The target is bL21, a protein of the bacterial large ribosomal subunit: MYIVFEKDGFQYVADKGDVLKLQKIDVPEGEKIIIDKVLLLKDNDNVEIGKPYIEGVKLEAEVVEHGHDPTIIVYKYKRRKNYRRKKGHRQLYTRVKITNVLREE

The starting binder was a nanobody of 117 residues: QVQLQESGGGLVEAGGSLRLSCLGSGLNFKYGLMGWFRQAPGKEREFVASINKSGDSTNYADSVKGRFTISRDNAKNTVYLQMSSLKPEDTAVYYCAGVGDDRQLVWGQGTQVTVSS

Folding the sequences together gives this model.
């Protein structure tokens, strides 16, 4: 099974049970969220394609962790010789596990 | 990281054919799902076709089944969309999509396909 979904303006591909890094979501670890914009769902031989979103299909996901990436400063040196000072700028993320596909009629 | 470049768009008469190409660049694009989407003016982006990494599983939107064929050549890092029996409603910008970091879709810049009646 694979799923194409949209969250906060970005599109992702996942299987059920996958852990993904999304933009920060203000929900405590261990709690669940609902993703309501599903573009494509393939379940074995059945394919559902949204126009643009599949009506009546949502994803349930569990918040696994919150964190931040260090910002990597890319220096464009033409004559670099010396140690660079590196200052990280935090980019906040939330890892979620896709736990269930929810169907409503 | 995957970077995608589409080519092969253009103006074609109804009933005609075009072949779109999507060249991937980056460390390792040949894993995971690849596909084509399209966006007509004033409409939202819609799915057209997808192909798995081995090329043996494909999916198509109902509106293009039987007319479009997706394929890939992993040795050339290229995905193709063969379009035939084109209709004016196929007019859109066609985007190649691939799976990048953290399973986020990566898009090319798009190639315009215009089908005249």
């Amino acid at each position: 099974m694979y799923i194409v979904f949209e969250k906060d303006g970005f599109q992702y591909v996942a299987d059920k049970g996958d852990v993904l890094k999304l933009q920060k979501i203000d929900v405590p670890e261990g709690e669940k969220i609902i993703i309501d914009k599903v573009l494509l769902l393939k379940d074995n031989d059945n394919v559902e394609i949204g126009k643009p979103y599949i009506e009546g299909v949502k994803l349930e996901a569990e918040v696994v962790e919150h964190g931040h990436d260090p910002t990597i400063i890319v220096y464009k040196y033409k004559r670099r010789k010396n140690y660079r000072r590196k200052k990280g700028h935090r980019q906040l993320y939330t890892r979620v596990k896709i736990t269930n596909v929810l169907r409503e009629e | 990281q995957v970077q995608l470049q589409e080519s092969g768009g253009g103006l074609v008469e109804a009933g005609g054919s075009l072949r779109l190409s999507c060249l991937g660049s980056g460390l390792n694009f040949k894993y995971g799902l690849m596909g084509w989407f399209r966006q007509a003016p004033g409409k939202e982006r819609e799915f057209v076709a997808s192909i798995n990494k081995s090329g043996d599983s494909t999916n198509y939107a109902d509106s293009v089944k039987g007319r479009f064929t997706i394929s890939r050549d992993n040795a050339k890092n290229t995905v193709y969309l063969q379009m035939s029996s084109l209709k004016p409603e196929d007019t859109a910008v066609y985007y190649c999509a691939g799976v990048g970091d953290d399973r986020q879709l990566v898009w090319g810049q798009g190639t315009q396909v215009t089908v005249s009646s």

The site lay mostly on the target's strands, taking in Y2, the stretch from F10 to V13, D18, L20, and L40, K42, V47 and I49. The nanobody met it with all three CDR loops and part of its framework. Numbering runs sequentially along each chain, with no antibody scheme, and every edit is to the nanobody. All structures and changes in binding described here were computed from predicted interfaces, not measured.

The first trial was L33V+V99I+L105E. L33 in CDR1 lay against the target's Y2 and V13. In CDR3, V99 touched V13, while L105 rested on Q11 and V13 and made a backbone hydrogen bond with Q11. The variant ranked far worse, with no reliable binding pose. A charge beside the greasy V13 is a plausible cause, but the three edits cannot be separated.

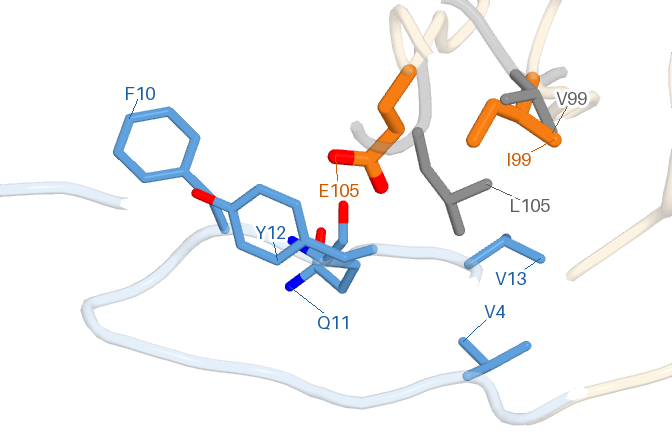
L105E and V99I overlaid on the earlier pose near target Q11, Y12 and V13, with old side chains gray, new ones orange and target residues blue. Throughout, dashed lines are the polar contacts of just the one model drawn; the description keeps to bonds found in a majority of the models.

Trial 2, L33F+L105N, changed the same two leucines that flanked the target's V13. It was a far poorer predicted binder, and its placement was uncertain. Either the extra bulk at 33 or the polar amide at 105 could have spoiled the hydrophobic fit.

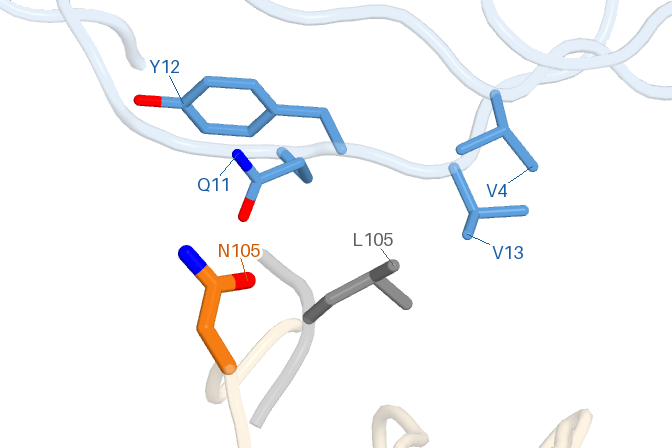
L105N superimposed on the earlier pose, with target V4, Q11, Y12 and V13.

Next came N59D+R103M. N59 in CDR2 hydrogen-bonded to the target's Y2 and touched V47. R103 in CDR3 paired its backbone with V13, lay along V13, D18 and L20, and formed a salt bridge with D18. The pair ranked far worse and gave no trustworthy complex. Methionine cannot make that salt bridge, though N59D may share the blame.

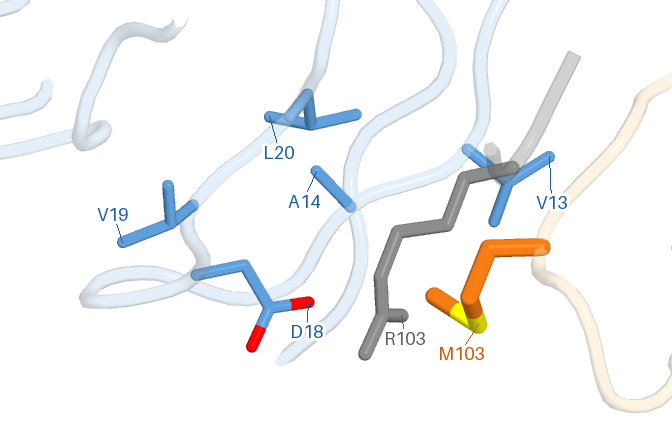
R103M placed on the earlier pose beside target V13, D18 and L20.

Trial 4 made one edit, S57D, at a CDR2 serine that hydrogen-bonded to the target's K42. It was computed to be favorable and became the best design so far. The aspartate formed a salt bridge with K42, and pairing opposite charges apparently outweighed the loss of N59's contact with V47.

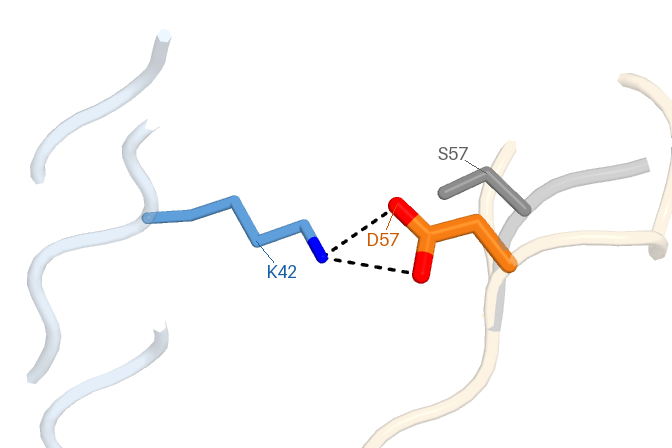
S57D and the target's K42.

Trial 5 tried D57E+D102G+R103H, altering three salt-bridging residues: D57 to the target's K42, D102 to K21, and R103 to D18. This ranked worse. E57 kept its bridge, but G102 lost touch with the target. H103 held the backbone bond to V13, touched V13, A14 and L20, and made only a hydrogen bond to D18, as did the nanobody's Y31. Giving up the CDR3 charge pairs probably cost more than these contacts returned.

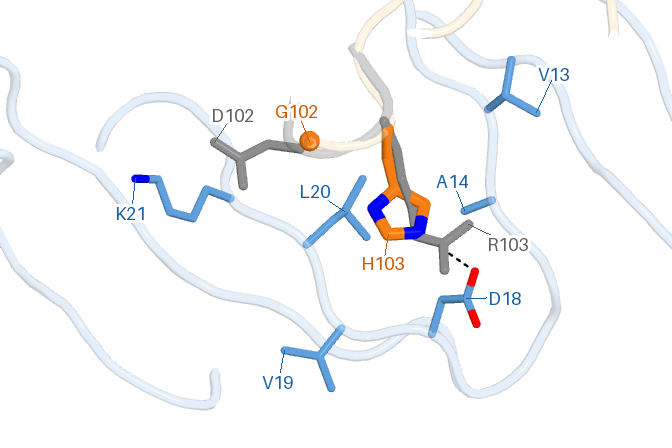
R103H and D102G near target V13, D18, L20 and K21.

In trial 6, D57S+G100D+D102N, the edited residues were the partners of the target's K42 and K21, plus a CDR3 glycine with no lasting contact. The result was computed to be strongly unfavorable. S57 returned to a simple hydrogen bond, N102 only grazed the target's Y12, and D100 found no partner. Undoing the earlier gain at 57 likely explains part of the drop.

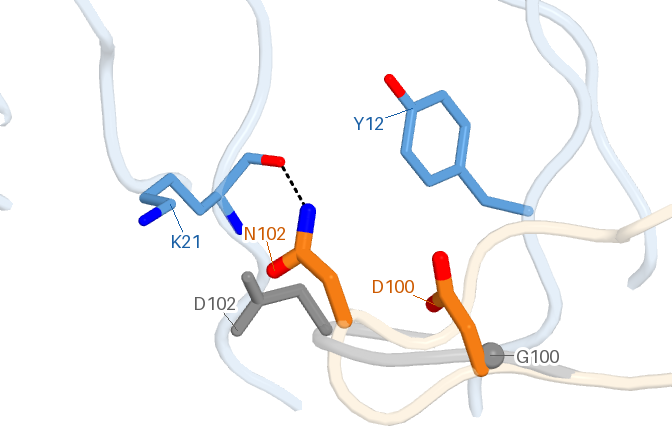
D102N and G100D with target Y12 and K21.

Trial 7 was S50N+D101Y. By then S50 in CDR2 only brushed the target's Y2, and D101 in CDR3 had no regular contact. The variant was a better predicted binder, and both edits were carried forward. N50 hydrogen-bonded to Y2, the nanobody's N59 regained V47, and Y101 stayed off the target. The longer reach of asparagine is an appealing explanation, although neither edit was tested alone.

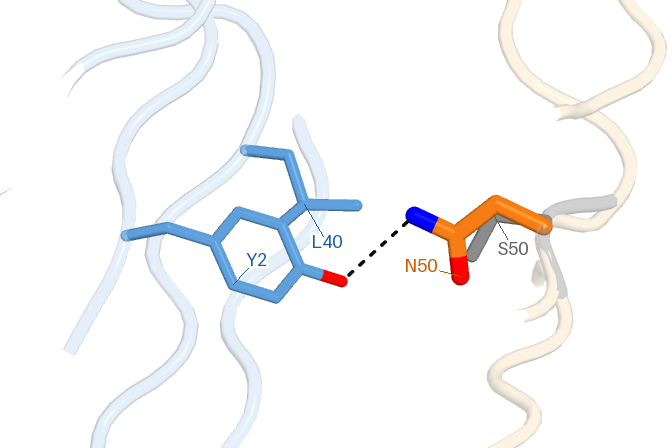
S50N beside target Y2 and L40.

Trial 8 tested L105F, at the leucine that sat on the target's Q11 and V13. It ranked far worse, and the binder had no dependable pose. Phenylalanine is hydrophobic too, so greasiness was not enough. Together with the glutamate and asparagine variants, this suggests a spot that needs leucine's size and shape as well.

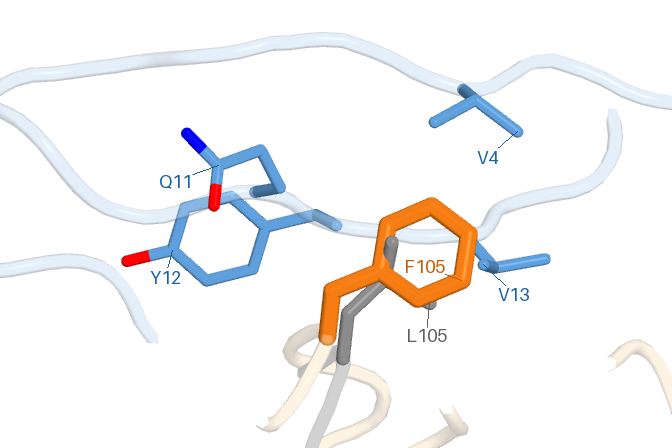
L105F with target V4, Q11, Y12 and V13.

Trial 9, L33D, put an acid in place of the leucine touching the target's Y2 and V13. The edit was computed to be unfavorable. D33 still lay against Y2 and hydrogen-bonded to it, but no longer reached V13, and the nanobody's N50 lost its own bond to Y2. The design seems to have swapped one hydrogen bond for another while giving up hydrophobic contact.

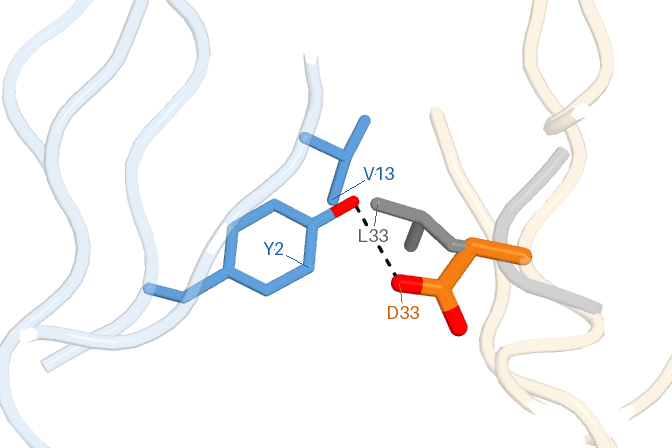
L33D next to target Y2 and V13.

Q104I followed in trial 10. This CDR3 glutamine lay against two aromatic residues of the target, F10 and Y12. The variant was a much poorer predicted binder. Isoleucine kept Y12 but lost F10, perhaps because a shorter side chain, branched close to the backbone, cannot span both rings.

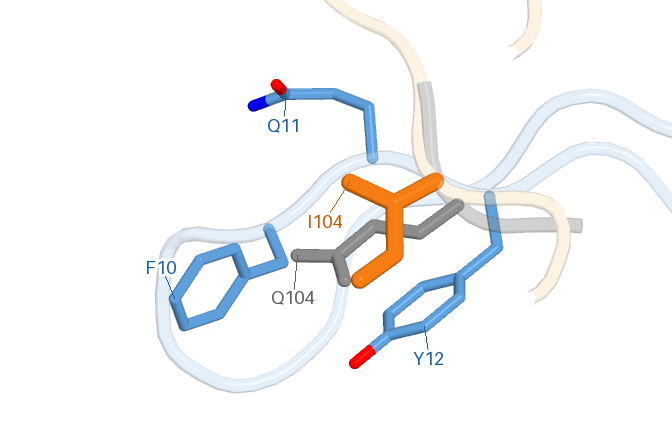
Q104I with target F10, Q11 and Y12.

Trial 11 made the edit N50H, replacing the asparagine that hydrogen-bonded to the target's Y2. It ranked far worse. Histidine pressed against Y2 without bonding to it, and the neighboring N59 lost a hydrogen bond it had been making to the target's K42. The ring may have been too bulky or rigid for this small polar network.

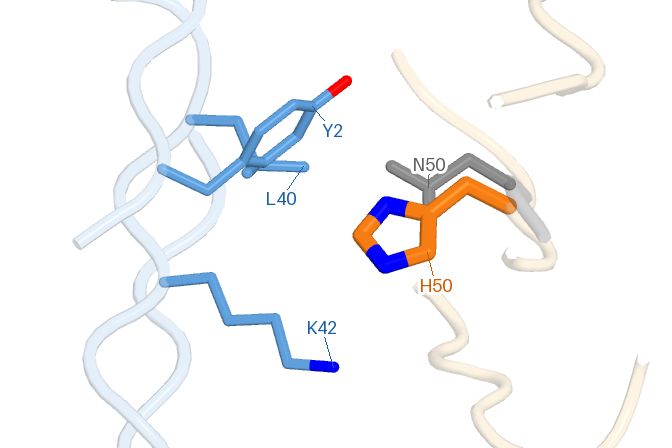
N50H among target Y2, L40 and K42.

Trial 12 was F29K, at a CDR1 phenylalanine with no consistent target contact. This ranked better and became the best design so far. K29 did not touch the target either, but the nearby Y31 gained a hydrogen bond to the target's D15. A shift in the loop could account for that, though any effect was indirect.

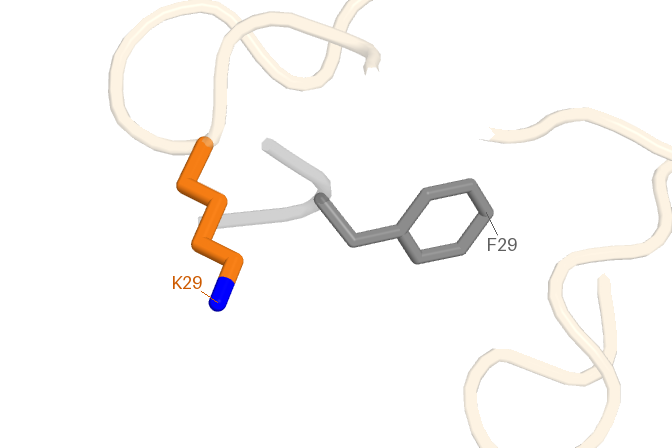
F29K, with no target residue close enough to draw.

Trial 13 combined D57V+R103Y, at the residues bridging to the target's K42 and D18. The combination was computed to be highly unfavorable, leaving no credible pose. Neither replacement carries a charge, so losing both salt bridges is a likely cause, with the share of each unknown.

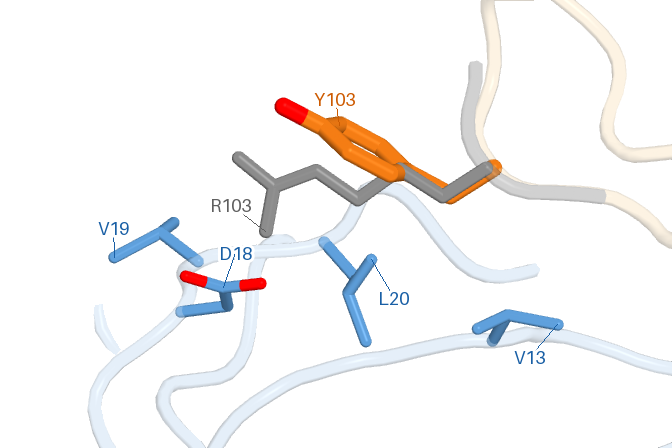
R103Y near target V13, D18 and L20.

In trial 14, N28D changed a CDR1 residue that sat clear of the target. The ranking was about the same, and the edit was not kept. D28 also made no contact. A salt bridge between the nanobody's D102 and the target's K21 reappeared, to no evident benefit.

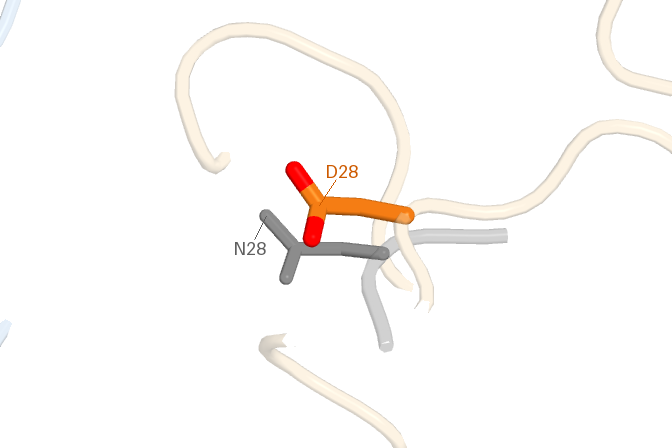
N28D, with no target residue in drawing range.

Trial 15, S54N, altered a CDR2 serine that had no steady partner on the target. Predicted binding was essentially unchanged, so the serine stayed. Asparagine found no partner either, as might be expected of a similar polar residue away from the interface.

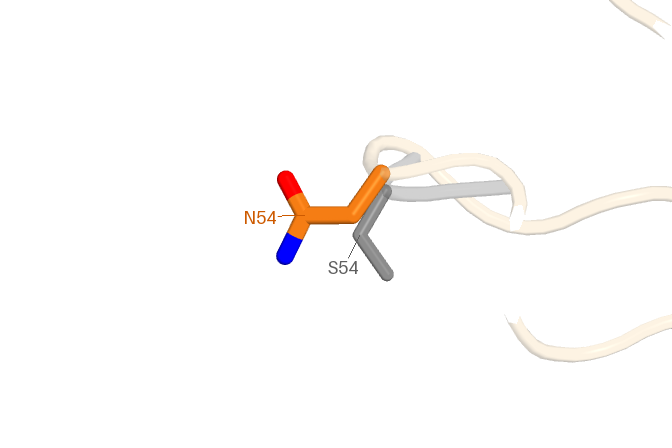
S54N, with no target residue near enough to show.

Trial 16 was G100N, at the CDR3 glycine that made no lasting contact. It ranked level with the best design so far and was set aside. N100 remained off the target, while the nanobody's L105 picked up a contact with Y12. The loop evidently had room for a side chain here.

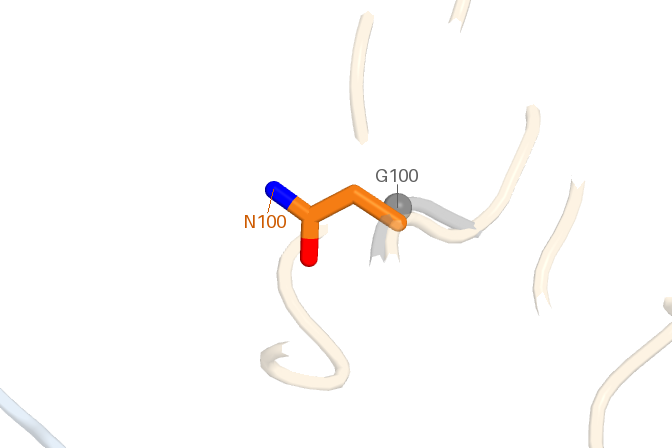
G100N, with no neighboring target residue to draw.

Trial 17 tried Q104P, at the glutamine resting on the target's F10 and Y12. This was a far poorer predicted binder. Like isoleucine, proline kept Y12 and lost F10, and the adjacent R103 also stopped lying against the target's D18. A bond from Y31 to the backbone of the target's D15, and the returning bridge from D102 to K21, did not compensate. Both edits at 104 point to F10 as a contact worth keeping, and proline may have strained the loop too.

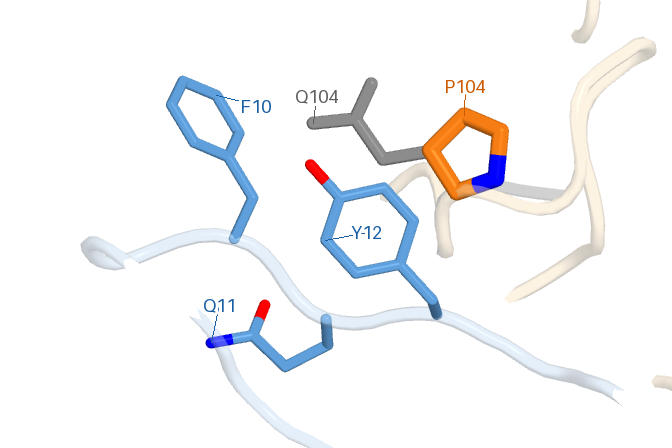
Q104P beside target F10, Q11 and Y12.

Trial 18 paired N59P+L105F. N59 hydrogen-bonded to the target's K42 and touched V47, while L105 lay on Q11 and bonded to its backbone. The variant ranked far worse and could not be placed with confidence. L105F had already done that alone, so the result says little about proline at 59.

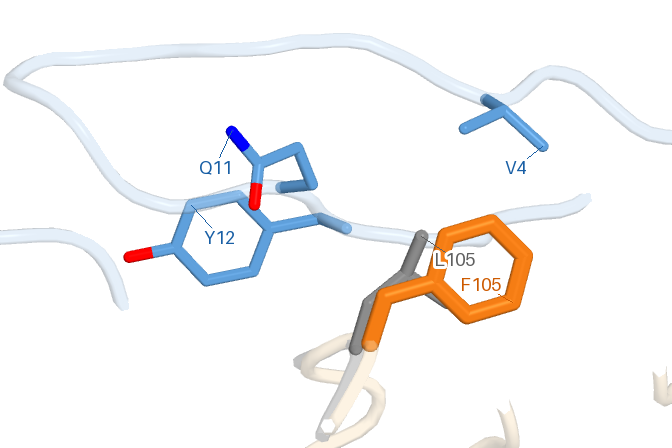
L105F with target V4, Q11 and Y12.

Trial 19 was N28D+K30D+G100N, at two CDR1 positions and one in CDR3, none in steady contact with the target. It was computed to be favorable, and all three edits were kept. The new residues made no contacts themselves. Elsewhere, R103 gained the target's L20 and L105 gained Y12, while Y31 lost a hydrogen bond to D18 and R103 lay less closely against that residue. Since N28D and G100N had each been neutral alone, K30D or the combination was presumably responsible, but the contacts do not show how.

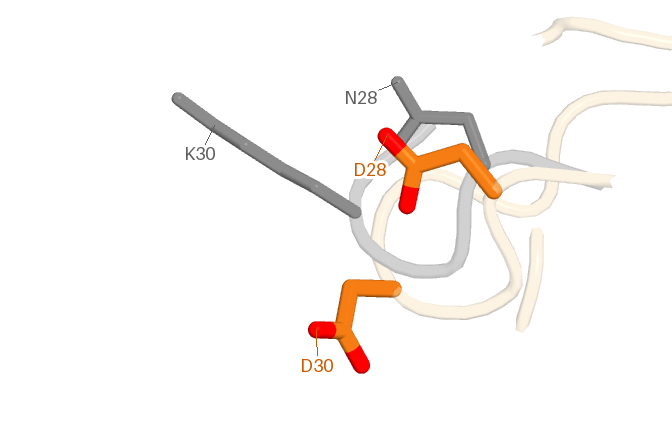
K30D and N28D, with no target residue close enough to appear.

That design was the best overall. It carried N28D+F29K+K30D+S50N+S57D+G100N+D101Y, ranked far better than the start, and had a confidently predicted interface: QVQLQESGGGLVEAGGSLRLSCLGSGLDKDYGLMGWFRQAPGKEREFVANINKSGDDTNYADSVKGRFTISRDNAKNTVYLQMSSLKPEDTAVYYCAGVNYDRQLVWGQGTQVTVSS

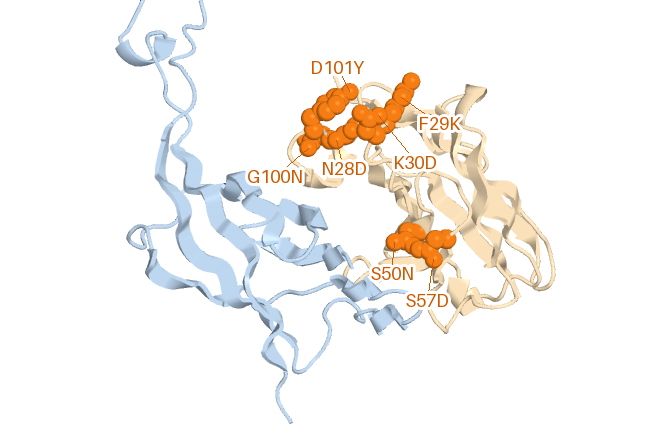
The final complex, with the target pale blue, the binder pale orange and side chains that differ from the start as orange spheres.

The predictions favor a binder whose CDR3 runs along the target's strand, with backbone bonds from position 103 to V13 and from 105 to Q11. They favor arginine at 103, to pair with D18 and lie on V13 and L20, glutamine at 104, to span F10 and Y12, and leucine at 105, to fit among V4, Q11, Y12 and V13. In CDR2 they favor an acid at 57 facing K42 and asparagine at 50 bonding to Y2, with N59 supporting them at K42 and V47. In CDR1, leucine at 33 suits the ring of Y2. The binder's Y31 and V99 cover V13, and its framework adds F47 on L40 and I49, W107 on Q11, and E44 on P52, although none of these was edited alone.

The predictions argue against an aromatic ring at 105, histidine at 50, an acid at 33, isoleucine or proline at 104, and combinations that strip away the salt bridges to K42 and D18. Loop positions off the interface, at 28 to 30, 54, 100 and 101, look like the safer places to vary, and some changes there were predicted to help indirectly.